The starting design is a 66-residue minibinder that lays two helices against its target, a bacterial ArsR family transcriptional regulator.

Target sequence: MLETIFGSKNRERVLQFILANNEGYAKEIADFYATSLDPIQKQLEKLELGGVLVSKNVGRTRLFFFNPRYAFLNELKALLEKARSYYSPEEIERLTMRRKRPRRAGKPL

Starting sequence: SESSESSEEMEEILKAIKIKLEKLFDKMIFAPADNDDQKEEMKMLLKILEELLDIYMELERAMKAG

On the binder's first helix, K18, L21 and E22 meet the target loop around E3 and I5. Binder F25 rests on target F6, L76 and L79, while I29 and F30 sit by target R11. The second helix runs from target F72 along the helix bearing E75, L79, K82 and Y86. All structures here are computed, and every verdict on binding comes from a prediction, not a measurement. Each mutant is built on the best design so far, called the template.

The first mutation is D54E, on the second helix, where the aspartate forms a salt bridge with target K82 and a hydrogen bond with target Y86. It is predicted to be neutral, and the template stays. The longer glutamate only grazes both partners, suggesting that these polar links contribute little.

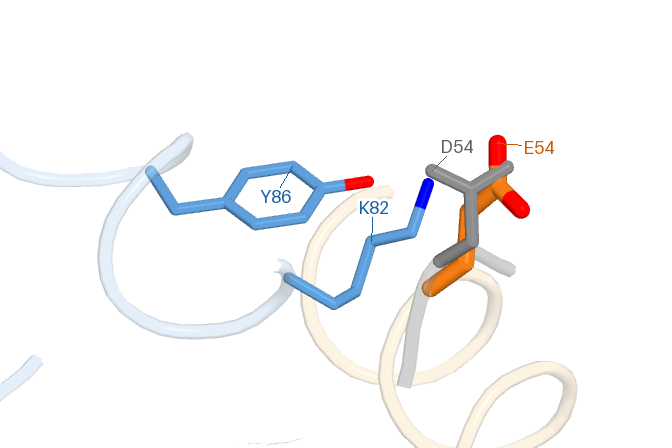
D54E beside target K82 and Y86, with the old side chain gray, the new one orange and target residues blue. These views use one predicted model apiece and draw its polar contacts as dashes; the discussion ignores those that don't recur across predictions.

K43R and L52E come next, both on the second helix. K43 lies against target F72 and E75, while L52 has no lasting contact with the target. Predicted affinity holds about level, and neither is kept. The arginine only brushes target F72, and the glutamate finds no partner.

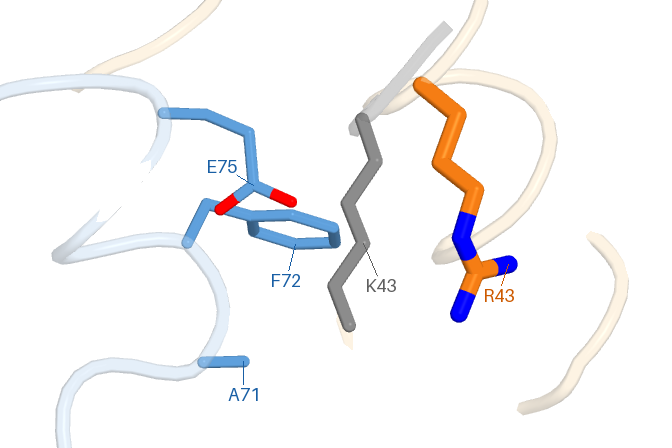
K43R with target A71, F72 and E75.

I29L alters a first-helix residue that touches target R11 and hydrogen-bonds through its backbone to target Y70. Predicted affinity rises, making this mutant the template. Leucine preserves both interactions and also reaches target V52 and L76. Branching farther from the backbone probably lets it fit this hydrophobic patch more closely.

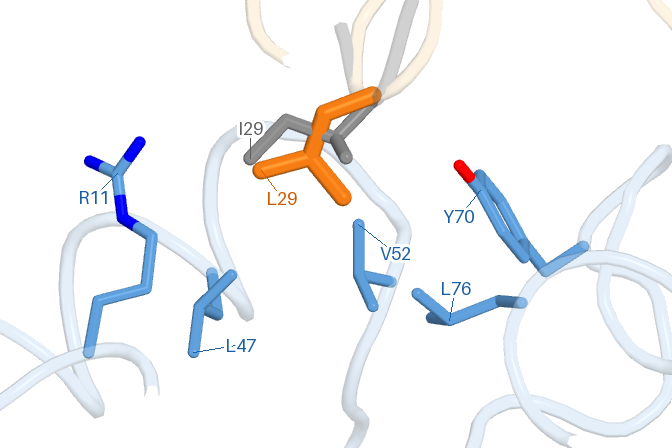
I29L among target R11, L47, V52, Y70 and L76.

K18H is paired with E60H. The lysine leans on target E3, and the glutamate, late in the second helix, skims target L2. The mutant ranks about the same and is set aside. Binder H18 shifts to target I5 and H60 makes no stable contact, which looks like an even trade at the rim.

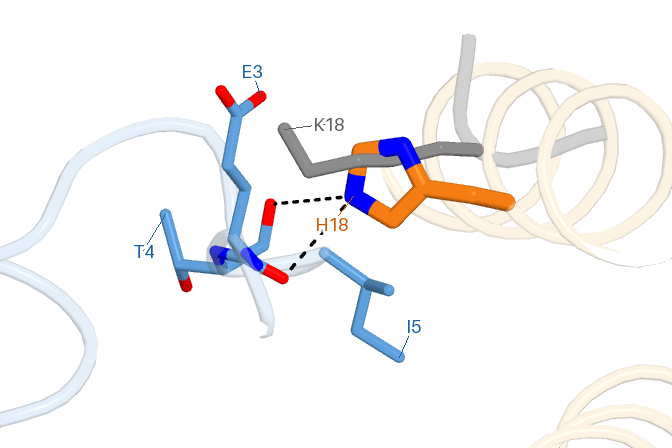
K18H near target E3, T4 and I5.

E22S shortens a first-helix side chain that rests on target I5. The computed effect is neutral, so the template keeps E22. Serine hydrogen-bonds to the backbone of target T4 and G7, perhaps just making up for the lost packing.

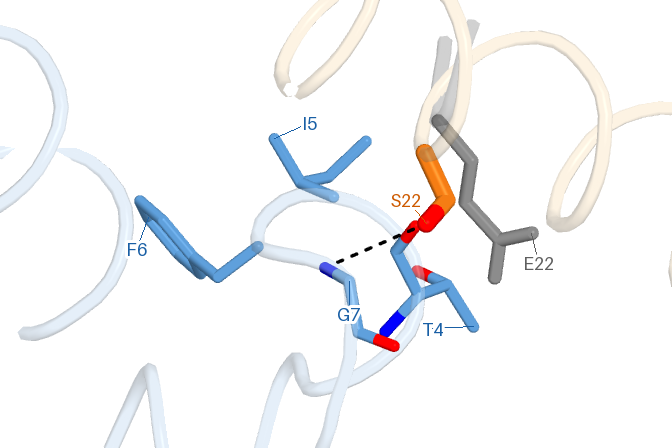
E22S along target T4, I5, F6 and G7.

E60H now appears alone, replacing the glutamate at the fringe of target L2. Predicted affinity is essentially unchanged, and the mutation is dropped. The histidine again has no persistent partner, consistent with a position outside the main interface.

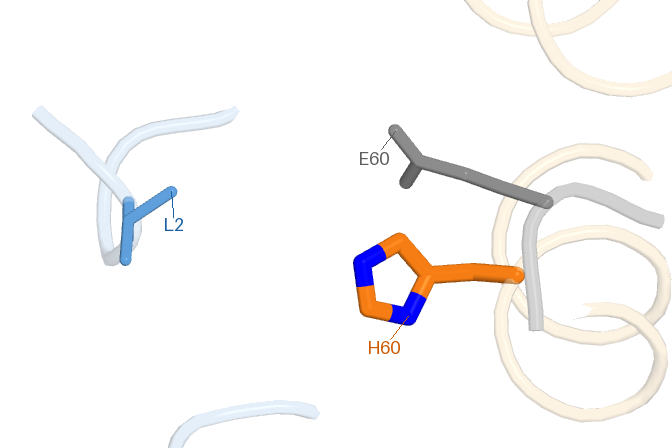
E60H with target L2.

K18F and E22T replace the residues lying on target E3 and I5, respectively. The pair is predicted to be neutral and is not adopted. Phenylalanine covers target T4 and I5, and threonine stays on I5. Extra hydrophobic bulk against this loop seems to offer little in this combination.

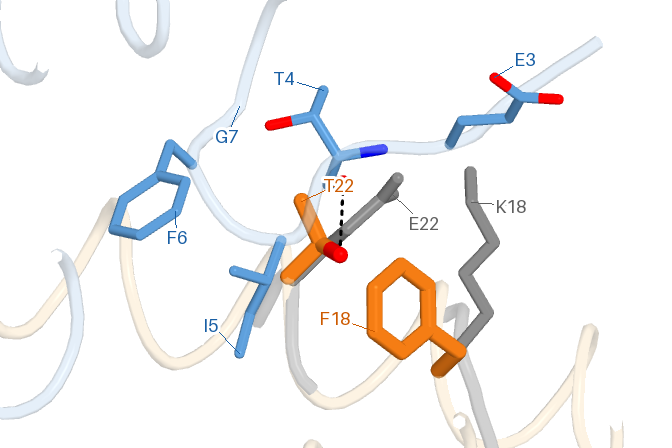
K18F and E22T beside the target loop from E3 to G7.

In the mutant carrying F30R and E60D, the outgoing phenylalanine contacts target R11, L47, G50 and V52, while the glutamate hardly reaches target L2. It ranks level with the template, which stands. Neither new residue settles on the target, and binder L29 loses its hold on target V52 and Y70. The contacts do not explain why these losses are tolerated.

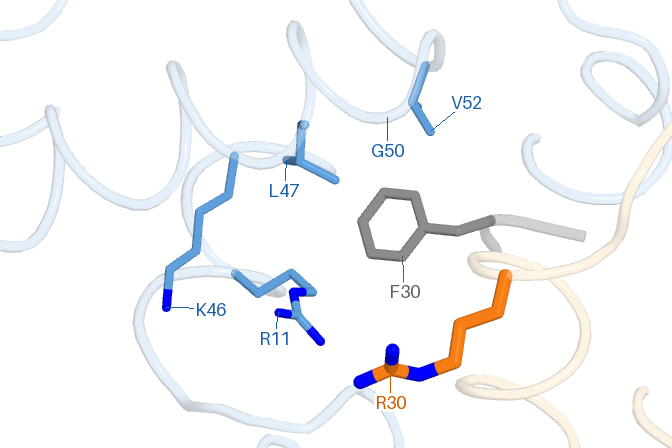
F30R with target R11, K46, L47, G50 and V52.

K18H and E22S return together with L53Y. The first two sites touch target E3 and I5, and L53, on the second helix, meets target I5, K82 and A83. The result is a better predicted binder, and all three enter the template. Binder H18 hydrogen-bonds to the backbone of target E3 and T4, and S22 to that of T4. Tyrosine retains the leucine's partners and adds target Y86. The earlier neutral results for K18H and E22S make the larger ring a plausible cause, but it is not tested alone and the three may cooperate.

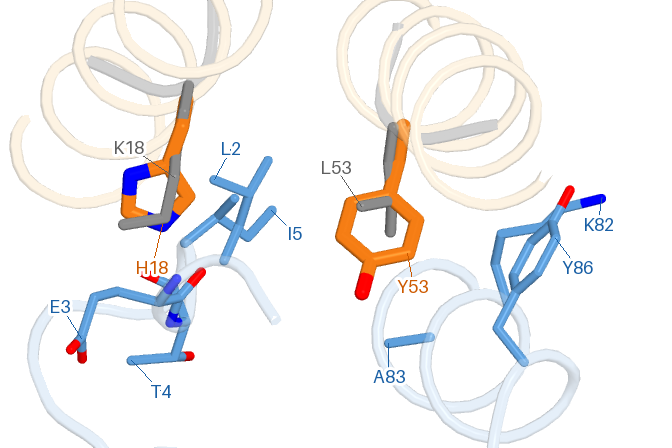
L53Y and K18H with target E3, T4, I5, K82, A83 and Y86.

L46A and E50L change the middle of the second helix, where L46 touches target F72 and E75, and E50 touches target A78 and K82. The combination is computed to be favorable and is carried forward. Alanine keeps only target E75, while the new leucine adds target L79 to the glutamate's partners. Binder M28 also gains target L76, and L29 gains target L47. A nonpolar side chain at 50 and less bulk at 46 may together let the helices seat more snugly.

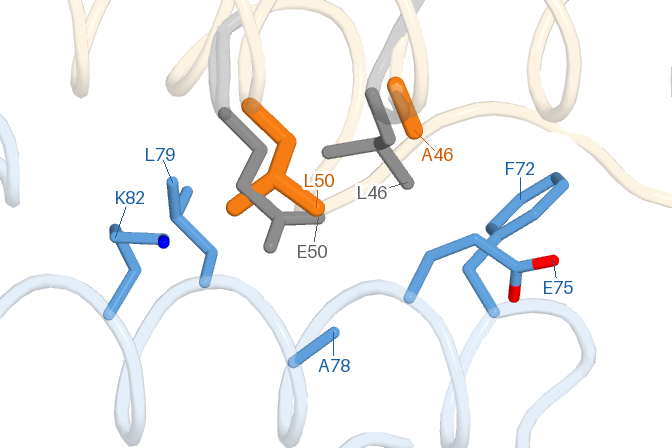
E50L and L46A against target F72, E75, A78, L79 and K82.

Next, F30R is combined with A46Y. Here F30 lies on target L47, G50 and V52, and A46 on target E75. Predicted affinity falls sharply, and both are discarded. Arginine again makes no lasting contact, while tyrosine spreads over target F72, E75 and L76, and binder M28 loses target F72 and L76. Since F30R was tolerated on an earlier template, the likelier cause is the tyrosine crowding out M28, though this pair cannot establish it.

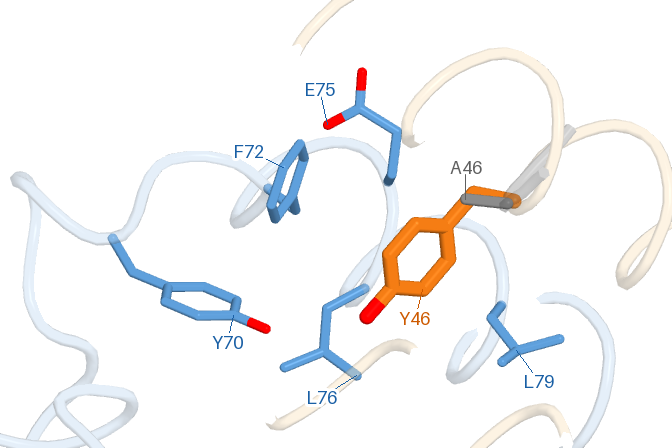
A46Y among target Y70, F72, E75, L76 and L79.

F25W, D26Q and Y53R span both helices. F25 sits on target F6, L76 and L79, D26 grazes target G7 and R11, and Y53 contacts target I5, L79, K82 and A83. The mutant ranks far worse and is rejected. Its placement on the target is too uncertain for contacts to be read. An oversized ring at 25 or a charge at 53 could each disrupt hydrophobic packing.

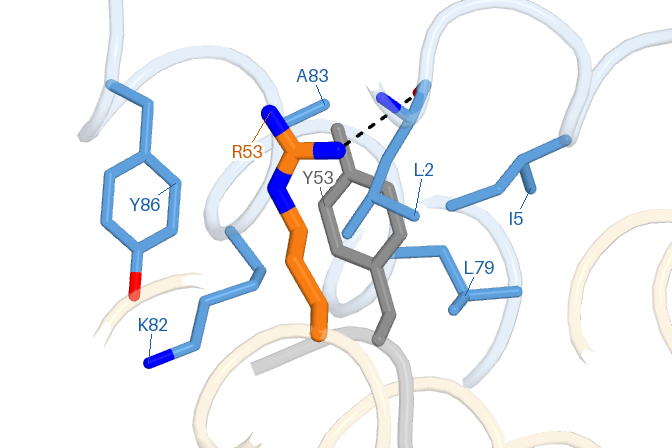
Y53R with target L2, I5, L79, K82, A83 and Y86.

F25L, K43I and L50I follow. They replace the ring on target F6, L76 and L79, the lysine on target F72 and E75, and the leucine on target A78, L79 and K82. This is a much poorer predicted binder, so the template is unchanged. Both isoleucines keep their predecessors' partners, but binder L25 trades target L76 for I5, and L29 loses target R11 and Y70. Removing the ring may shift the first helix, although the isoleucines, less suited to helices, could share the blame.

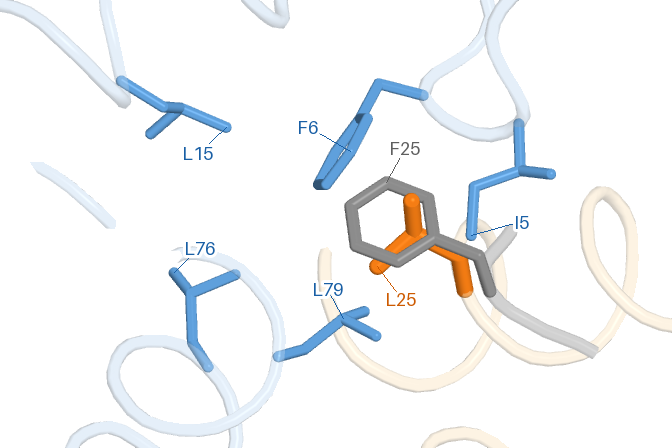
F25L among target I5, F6, L15, L76 and L79.

S4K, early in the first helix, comes with D34F, in the connecting loop. Neither original residue has a regular target partner. The pair is predicted to be deleterious and is left behind. Phenylalanine reaches target F72, but binder L29 loses target R11 and Y70, and F30 loses target V52. That rearrangement may matter, though neither mutation is isolated.

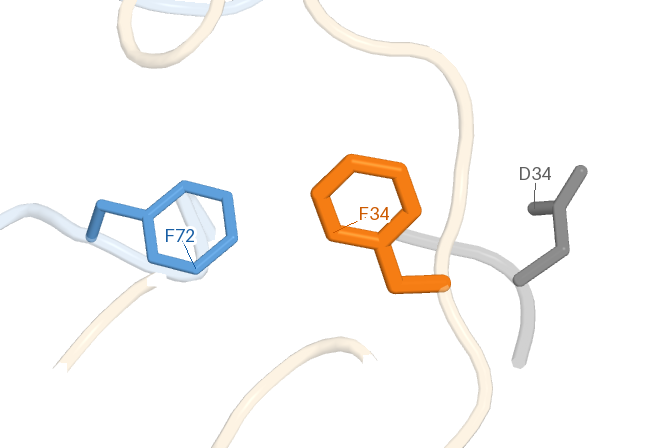
D34F next to target F72.

K43Y puts a ring in place of the lysine lying across target F72 and E75. It is computed to be unfavorable, and K43 remains. Tyrosine keeps both contacts and hydrogen-bonds to the backbone of target A71. However, binder L29 and F30 lose target L47, and Y53 loses target L79, so the local gain may come at the expense of fit elsewhere.

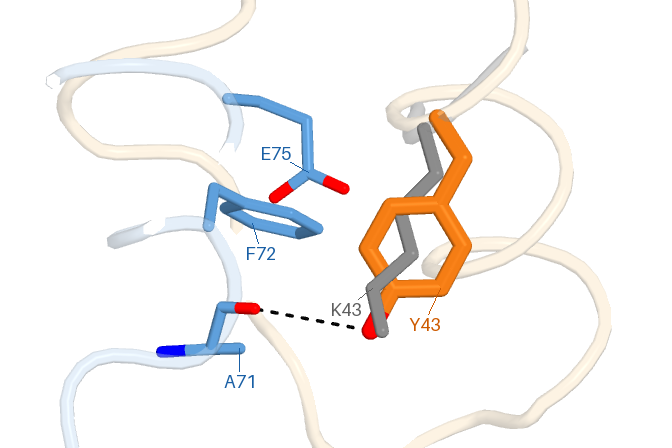
K43Y beside target A71, F72 and E75.

E9A and L49M alter a first-helix residue with no stable target contact and a second-helix residue resting on target L79. The mutant ranks better and becomes the template. Alanine stays off the interface, and methionine remains on L79. Binder M28 now reaches target L79 as F25 and Y53 leave it, while L21 gains target I5 and Y53 regains target Y86. The flexible methionine may permit this repacking, and alanine may stabilize its helix, but their shares are unknown.

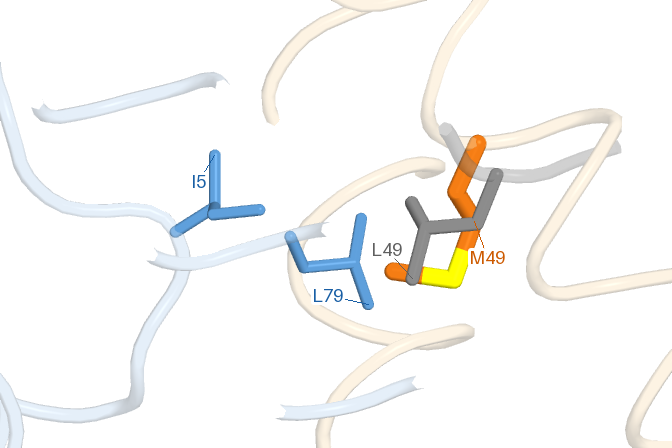
L49M with target I5 and L79.

D26E is tried with D34F, at sites where neither aspartate consistently touches the target. Predicted affinity stays about the same, and the template is retained. Glutamate forms a salt bridge with target R11 and phenylalanine again meets target F72, while binder L29 loses target R11, L47 and Y70. The gains and losses may cancel.

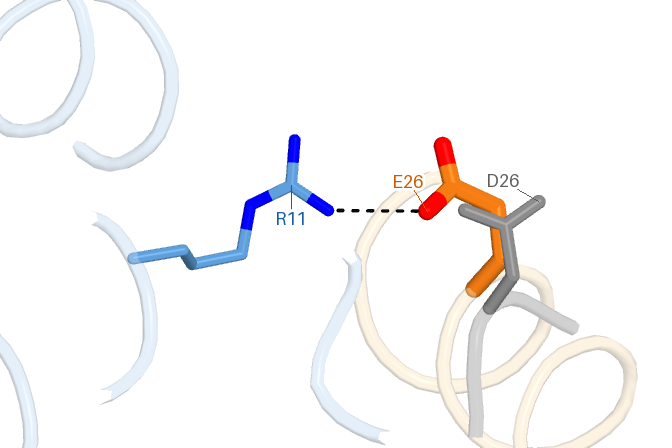
D26E with target R11.

The best design overall carries E9A, K18H, E22S, I29L, L46A, L49M, E50L and L53Y. It ranks far better than the start, and its interface is predicted with confidence.

Final sequence: SESSESSEAMEEILKAIHIKLSKLFDKMLFAPADNDDQKEEMKMLAKIMLELYDIYMELERAMKAG

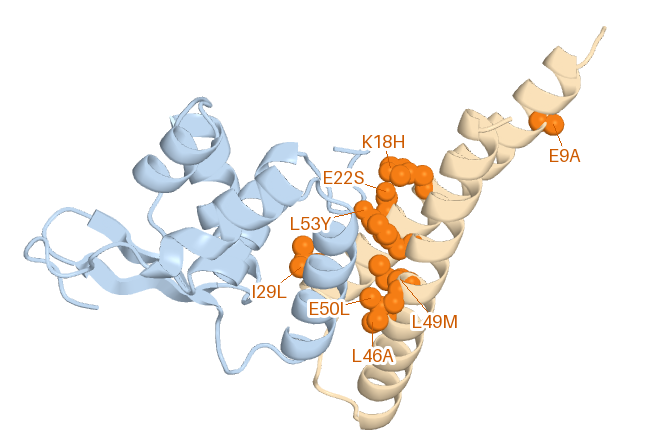
The final complex, with the target pale blue, the binder pale orange and side chains that differ from the start as orange spheres.

The predictions favor a closely fitted hydrophobic face over target F6, V52, L76 and L79. On the binder's first helix, that means phenylalanine at 25, methionine at 28 and leucine at 29, the only substitution predicted to be beneficial on its own. On the second helix, they favor a small residue at 46, methionine at 49, leucine at 50 and tyrosine at 53 reaching target Y86, with lysine kept at 43 beside target F72 and E75. Histidine at 18 and serine at 22 suit the backbone of the target's N-terminal loop, though only the histidine's hydrogen bond persists in the final model. Apart from I29L, the adopted mutations are supported only as groups.

The predictions argue against tyrosine at binder position 43 and, on the evidence of combined mutants, against a bulky ring at 46, replacing F25 or putting a charge at 53. Positions 54 and 60 tolerate the changes tried. Extra hydrogen bonds or salt bridges at the rim do not by themselves raise predicted affinity, which appears to depend more on how well the hydrophobic center fits.